The target is a MarR family DNA-binding transcriptional regulator from Paludibacter.

Target sequence: MIQEKDLYRIKGLLSNNLCSNLKSPFNKTASLRKIRISSEQFQVLGFLRKGKPMSQKRLCELTRRDKPSVTRLLDKLEAKSLVKREADVTDKRIKNISITELGIREFEKVSHITDDLIKSAMEDIDSNQLLIFNSVLNNILNNLAVKAN

Starting antibody Fv, with heavy (HC) and light (LC) chains each numbered sequentially: VH: DVQLQESGPSLVKPSQTLSLTCSVTGDSEYGDHYSWIRKFPGNRLEYMGYVLYSGSTFYNPSLKSRISITRDTSKNQYYLDLNSVTTEDTATYYCANFLLNYWGQGTLVTVSA VL: DIVLTQSPATLSVTPGNSVSLSCRASQSVDEDLHWYQQKSHESPRLLIKYATYRMSGIPSRFSGSGSGTDFTLSINSVETEDFGMYFCQQSYSEPLTFGGGTKLEIK

This is the structural model for those sequences.
């Protein structure tokens, strides 16, 4: 059985690929559970879920999306009361984004669907192979970040 | 690997303020959100409220103006203040994360003259 | 407040037998119903979240079912380590509320 911290890393990496490769089973379950957010909105909530406010610039870096795209995602999330934007106390030109209680609960509802899918996908896979897979996936993601296209 | 530890007095006199601290280790460097729950004699659990990392709070209406939940993110500590206690506030007090999937060990607080 | 009514209050069982614990909500909570175990002198332990999703590390003999107002925690082939208190909890609306608990004890 893989350690909790390694499972967390696999969840993070697969969240980027999960929506691409598990779209049909995810969409079916999401429709039945009346999920209110898109996969892109889920990614943003994931970066904000632990509570520390982030600038929009930081979210652009983490999501690898441009400012107009992130602005549209944040507008939709704020309209659903899942995030808040507030001026930074030290520099009012900076907007800090924080997750709300509704945002945390919505993220959790989507997250446990992905947990079940990942758990099923990894059934009977040796833990050493999962560790190697995690390392390979991280290397791939790092290479993509350096290439920028 | 997250550990939560409640601390504070085990005996409080009626009309005083009950003050407890939840000390957290092993959570994300980006912080988290935390809740307080109490268990009365007779095994009844009551959700008291939460504080988000942002400072946003929720308090159970049953506790209204008596309760305050605050935090010091630099110390990674979360505080419960309950004013004007009575013997009916005798309970085991727990801190937990916002989603209630990991809890501290709890601390028994007795309110007695 | 959403009231959660658990039944029975006490359930005596011989190890090896199976049991079902009931939680009924005063209004629909959709699937936002969670189950906790609390043994003597321990903090609560989350067993099942969102009615049916067993937490990592929880034995497969535990399972949850239900939605809306009626929920069940089932324990197949109870083991001696399973004795203790069981609580349901809803996260559908604030304030979060717990059921009164079911004590599972050895026959």
């Amino acid at each position: 059985m893989i350690q909790e911290k390694d499972l967390y890393r696999i969840k993070g990496l697969l969240s980027n690929n999960l929506c691409s490769n598990l779209k049909s089973p995810f969409n079916k379950t999401a429709s039945l559970r009346k999920i209110r957010i898109s996969s892109e909105q889920f990614q943003v909530l994931g970066f904000l879920r632990k509570g520390k406010p982030m600038s929009q610039k930081r979210l652009c870096e983490l999501t690898r999306r441009d400012k107009p795209s992130v602005t549209r995602l944040l507008d939709k999330l704020e309209a659903k009361s899942l995030v808040k934007r507030e001026a930074d106390v030290t520099d009012k030109r900076i907007k800090n984004i924080s997750i709300t209680e509704l945002g945390i609960r919505e993220f959790e509802k989507v997250s446990h669907i992905t947990d079940d899918l990942i758990k099923s996908a990894m059934e009977d896979i040796d833990s050493n192979q999962l560790l190697i897979f995690n390392s390979v996936l991280n290397n791939i993601l790092n290479n993509l970040a350096v290439k920028a296209n | 690997d997250v550990q939560l530890q409640e601390s504070g007095p085990s005996l409080v006199k009626p009309s005083q303020t009950l003050s407890l601290t939840c000390s957290v280790t092993g959570d994300s460097e980006y912080g988290d959100h935390y809740s307080w729950i109490r268990k009365f004699p007779g095994n009844r659990l009551e959700y008291m409220g939460y504080v988000l990392y942002s400072g946003s709070t929720f308090y159970n209406p049953s506790l209204k103006s008596r309760i305050s939940i605050t935090r010091d993110t630099s110390k990674n500590q979360y505080y419960l203040d309950l004013n004007s206690v009575t013997t009916e506030d005798t309970a085991t007090y727990y801190c937990a994360n916002f989603l209630l999937n990991y809890w501290g060990q709890g601390t028994l607080v007795t309110v007695s003259a | 407040d959403i009231v959660l009514t658990q039944s029975p209050a006490t359930l005596s069982v011989t190890p090896g037998n199976s049991v079902s614990l009931s939680c009924r909500a005063s209004q629909s909570v959709d699937e936002d119903l969670h189950w906790y175990q609390q043994k003597s002198h321990e903090s609560p332990r989350l067993l099942i979240k969102y009615a049916t999703y067993r937490m990592s590390g929880i034995p497969s003999r535990f399972s949850g079912s239900g939605s809306g107002t009626d929920f069940t925690l089932s324990i197949n082939s109870v083991e001696t380590e399973d004795f203790g208190m069981y609580f349901c909890q809803q996260s559908y609306s604030e304030p979060l509320t717990f059921g009164g608990g079911t004590k599972l004890e050895i026959k």

All structures and changes in binding here come from computation, not experiment.

The first design replaces HC Y with R at position 50, where the ring packs against target E101. It scores below the starting baseline and is dropped. The arginine forms a salt bridge with E101, and LC Y53 reaches target K119, but the charge pair probably does not repay the loss of aromatic packing.

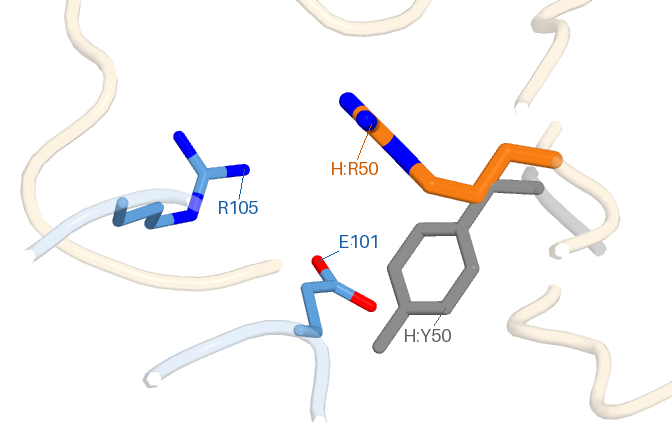
HC Y to R at position 50 beside target E101 and R105, with the old side chain gray, the new one orange and target residues blue. Throughout, dashed lines are the polar contacts of just the one model drawn; some don't hold up in repeat predictions, and the text doesn't count them.

Next comes HC S to W at position 28, a CDR-H1 serine that grazes target K50. The score falls far below the baseline. No reliable binding pose emerges, perhaps because the loop cannot accommodate so large a ring.

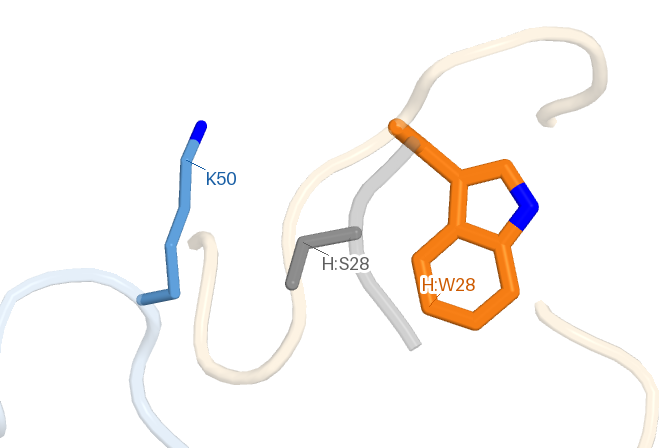
HC S to W at position 28 near target K50, overlaid on the baseline pose.

Two replacements go in together: HC F to Y at position 98 and LC D to N at position 32. The phenylalanine packs on target E101, I104 and R105, and the aspartate pairs with target K109. This design scores level with the baseline and is not kept. HC Y98 hydrogen-bonds to E101 and still covers I104, while LC N32 makes no lasting contact and LC K49 loses its salt bridge to target E108. New CDR-H1 contacts may offset these losses.

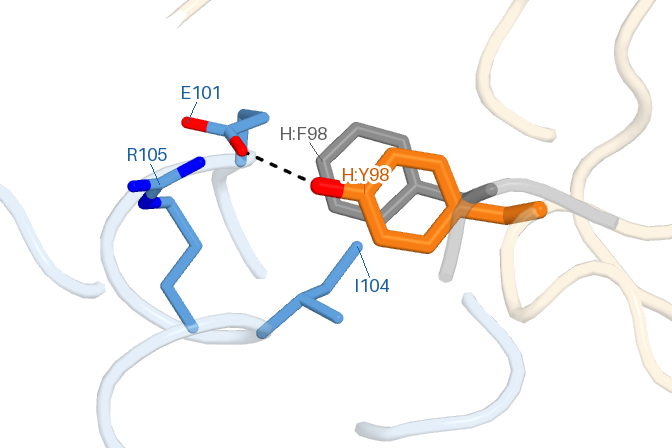
HC F to Y at position 98, with target E101, I104 and R105.

LC K to H at position 49 alters a framework residue that is salt-bridged to target E108. The score hardly moves, so the baseline stands. The histidine only brushes target H112, suggesting that the bridge is dispensable.

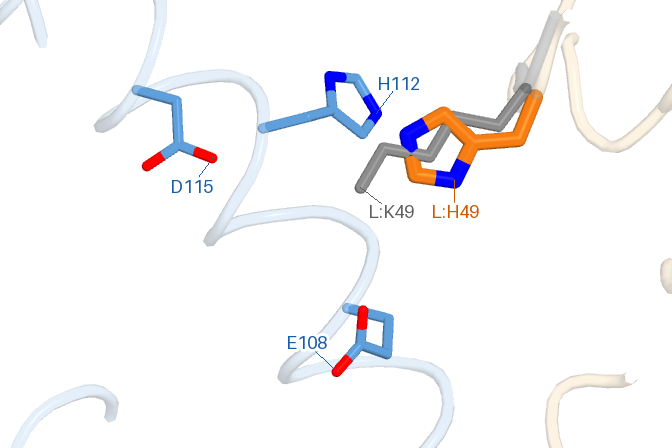
LC K to H at position 49, with target E108, H112 and D115.

HC F to L at position 98 is paired with LC D to Y at position 32, revisiting the packing on target E101, I104 and R105 and the bridge to target K109. The result is a tie with the baseline, which stays. The leucine keeps E101 and I104, and the tyrosine both packs on and hydrogen-bonds to K109. Each seems a workable substitute.

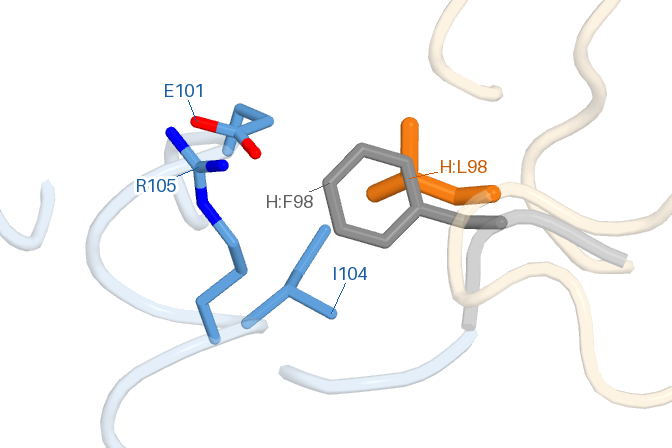
HC F to L at position 98, with target E101, I104 and R105.

In CDR-L3, LC S to N at position 91 changes a residue at the fringe of target R105. The design scores about even and is set aside. Asparagine comes no closer to a firm contact.

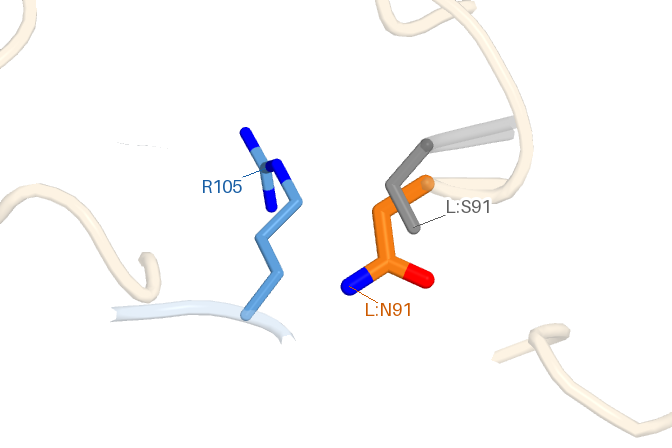
LC S to N at position 91 near target R105.

HC G to F at position 31 adds a side chain where glycine just skims target K50. The score is essentially unchanged, as is the baseline. The ring packs on target R49, I104 and F107, and neighboring HC residues gain backbone hydrogen bonds. These contacts do not explain the flat result, though replacing a flexible glycine may carry a cost.

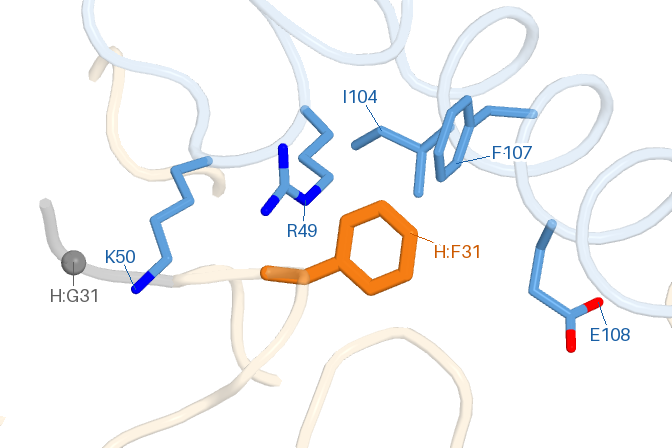
HC G to F at position 31, with target R49, K50, I104, F107 and E108 and the old binder overlaid on the new pose.

HC H to E at position 33 replaces a histidine that hydrogen-bonds to the backbone of target R49 and packs on target G51 and I104. It scores on a par with the baseline and is not adopted. The glutamate bridges to R49, but HC D32 loses its bridge to target K50 and HC S56 its hydrogen bond to target K84. The changes plausibly cancel.

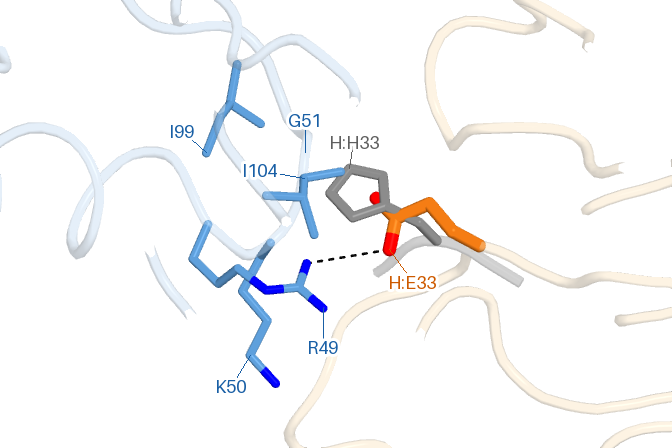
HC H to E at position 33, with target R49, K50, G51, I99 and I104.

The next replacement is HC Y to V at position 30, whose backbone hydrogen-bonds to that of target K52. This design scores above the baseline and takes its place. Valine barely reaches target R49, HC E29 gains a backbone hydrogen bond to R49, and the bridge from HC D32 to target K50 disappears. The contacts give no clear reason, though the smaller residue may let the loop settle more comfortably.

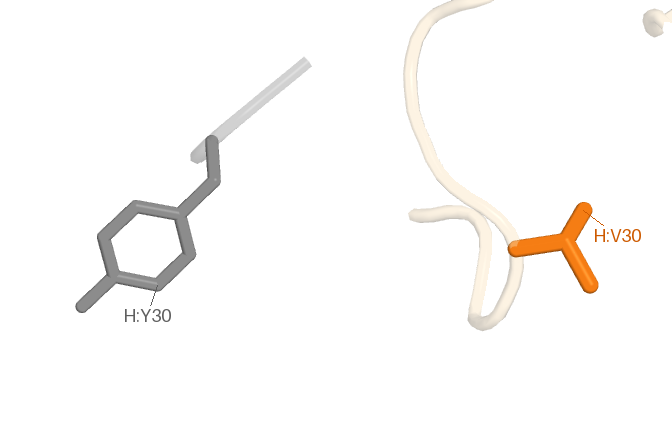
HC Y to V at position 30, with the old binder overlaid on the new pose and no target residue close enough to draw.

HC L to I at position 99 reshapes a CDR-H3 side chain resting on target E108. The score matches the new baseline, and leucine stays. Isoleucine packs on the same residue, so the branching seems to matter little.

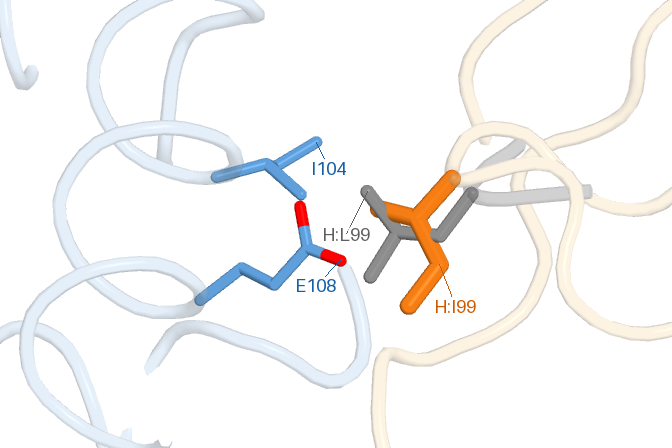
HC L to I at position 99, with target I104 and E108.

HC L to Y at position 52 enlarges a residue packed against target E101 and I104. The design lands far below the baseline. It yields no trustworthy pose, possibly because this spot fits leucine but not a long, rigid ring.

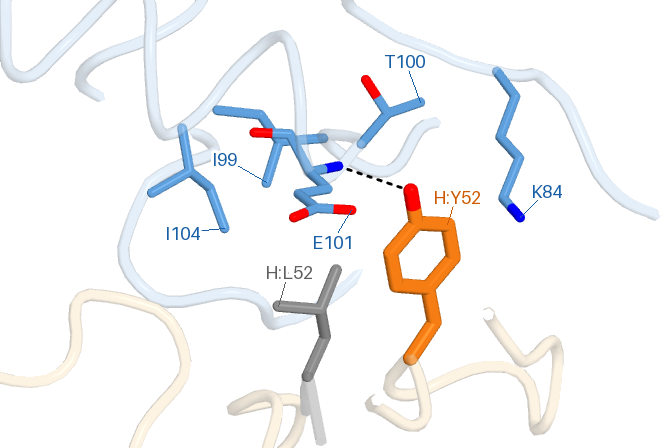
HC L to Y at position 52, with target K84, I99, T100, E101 and I104.

LC D to Y at position 32 returns on its own, again replacing the salt bridge to target K109. It scores about the same as the baseline and is left out. Tyrosine packs on and hydrogen-bonds to K109, while LC E31 picks up a bridge to that lysine, which may cover for the missing charge.

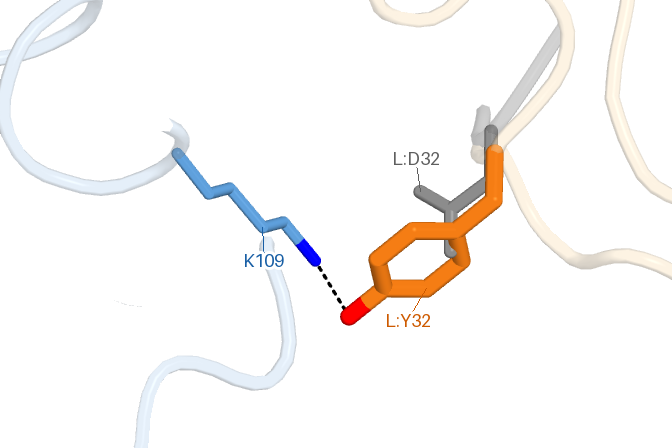
LC D to Y at position 32 beside target K109.

LC Y to F at position 53 removes the hydroxyl from a ring lying against target D116. The score rises above the baseline, and the replacement is carried forward. The ring now packs on target R33, H112 and I113 as well, and LC D30 bridges to target K34. Without a hydroxyl to keep hydrated, it can probably sit deeper in this partly nonpolar patch.

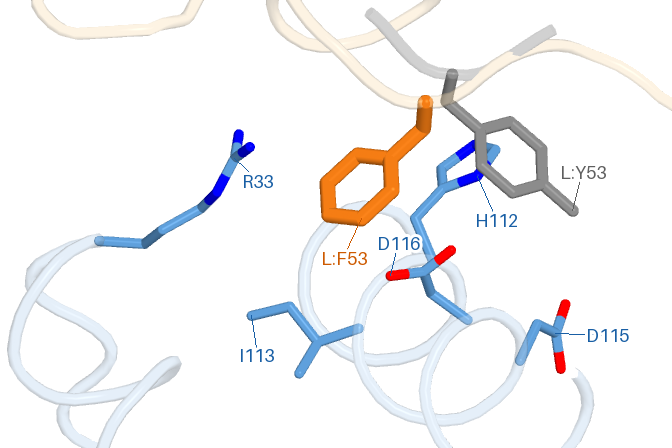
LC Y to F at position 53, with target R33, H112, I113, D115 and D116.

HC Y to I at position 50 accompanies LC F to E at position 53. The former ring contacts target E101, the latter target R33, H112, I113 and D116. Together they score far below the baseline, with no dependable pose. Losing either ring could be responsible, as could placing an acid beside D116.

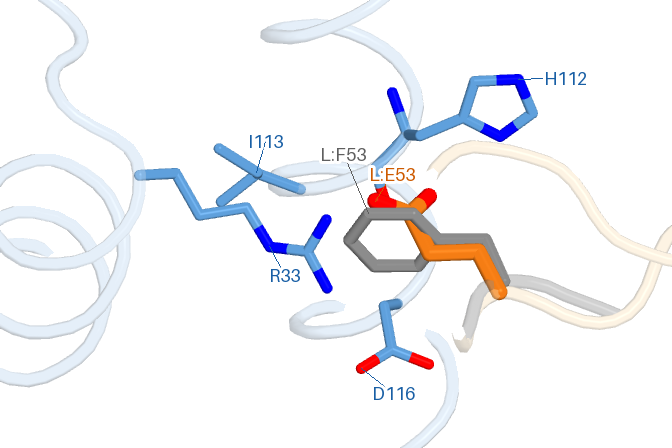
LC F to E at position 53, overlaid on the baseline pose with target R33, H112, I113 and D116.

Another design combines LC E to D at position 31 with LC E to Q at position 94. The first glutamate packs on target R33, and the second sits near the like charge of target E101. The pair scores above the baseline, and both are kept. LC D31 forms salt bridges with target R33 and K109, while LC Q94 packs on and hydrogen-bonds to E101, which also gains a hydrogen bond from HC Y50. Better charge pairing and relief of repulsion are both plausible causes, and their shares cannot be separated.

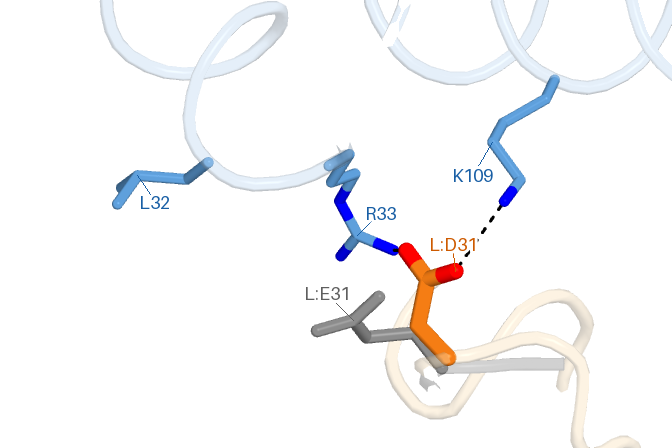
LC E to D at position 31, with target L32, R33 and K109.

HC F to I at position 98 is tried with LC Q to N at position 94. The phenylalanine covers target E101, I104 and R105, and the glutamine engages E101. Scoring level, the design leaves the baseline in place. Isoleucine retains E101 and I104, and asparagine keeps the hydrogen bond, which apparently suffices despite reduced packing.

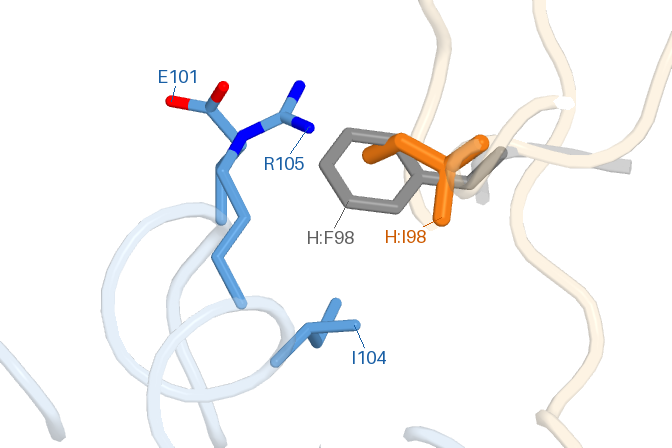
HC F to I at position 98, with target E101, I104 and R105.

The best design overall carries HC V30 with LC D31, F53 and Q94. It scores far above the start, and its predicted interface is moderately confident.

Final sequence: VH: DVQLQESGPSLVKPSQTLSLTCSVTGDSEVGDHYSWIRKFPGNRLEYMGYVLYSGSTFYNPSLKSRISITRDTSKNQYYLDLNSVTTEDTATYYCANFLLNYWGQGTLVTVSA VL: DIVLTQSPATLSVTPGNSVSLSCRASQSVDDDLHWYQQKSHESPRLLIKYATFRMSGIPSRFSGSGSGTDFTLSINSVETEDFGMYFCQQSYSQPLTFGGGTKLEIK

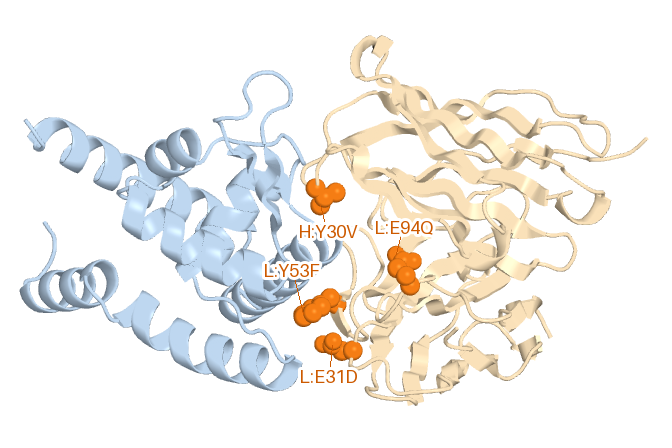
The final complex, with the target pale blue, the binder pale orange and side chains that differ from the start as orange spheres.

The predictions favor a binder that covers the target's helical face from E101 to D116 and matches the charges around it. Target I104 calls for nonpolar packing from HC L52, F98 and L99, with some latitude at the latter two. Target E101 suits neutral hydrogen-bonding partners, HC Y50 and LC Q94. LC Y50 lies along target E108, K109 and H112, and the patch around target H112 and I113 prefers phenylalanine to tyrosine at LC 53. Aspartates at LC 30 to 32 meet target R33, K34 and K109, while CDR-H1 holds target R49 and K50 through acids and backbone bonds, with valine favored over tyrosine at HC 30.

The predictions argue against tryptophan at HC 28, tyrosine at HC 52, arginine at HC 50, and giving up the rings at HC 50 and LC 53 together. An added salt bridge or extra packing does not by itself promise stronger predicted binding.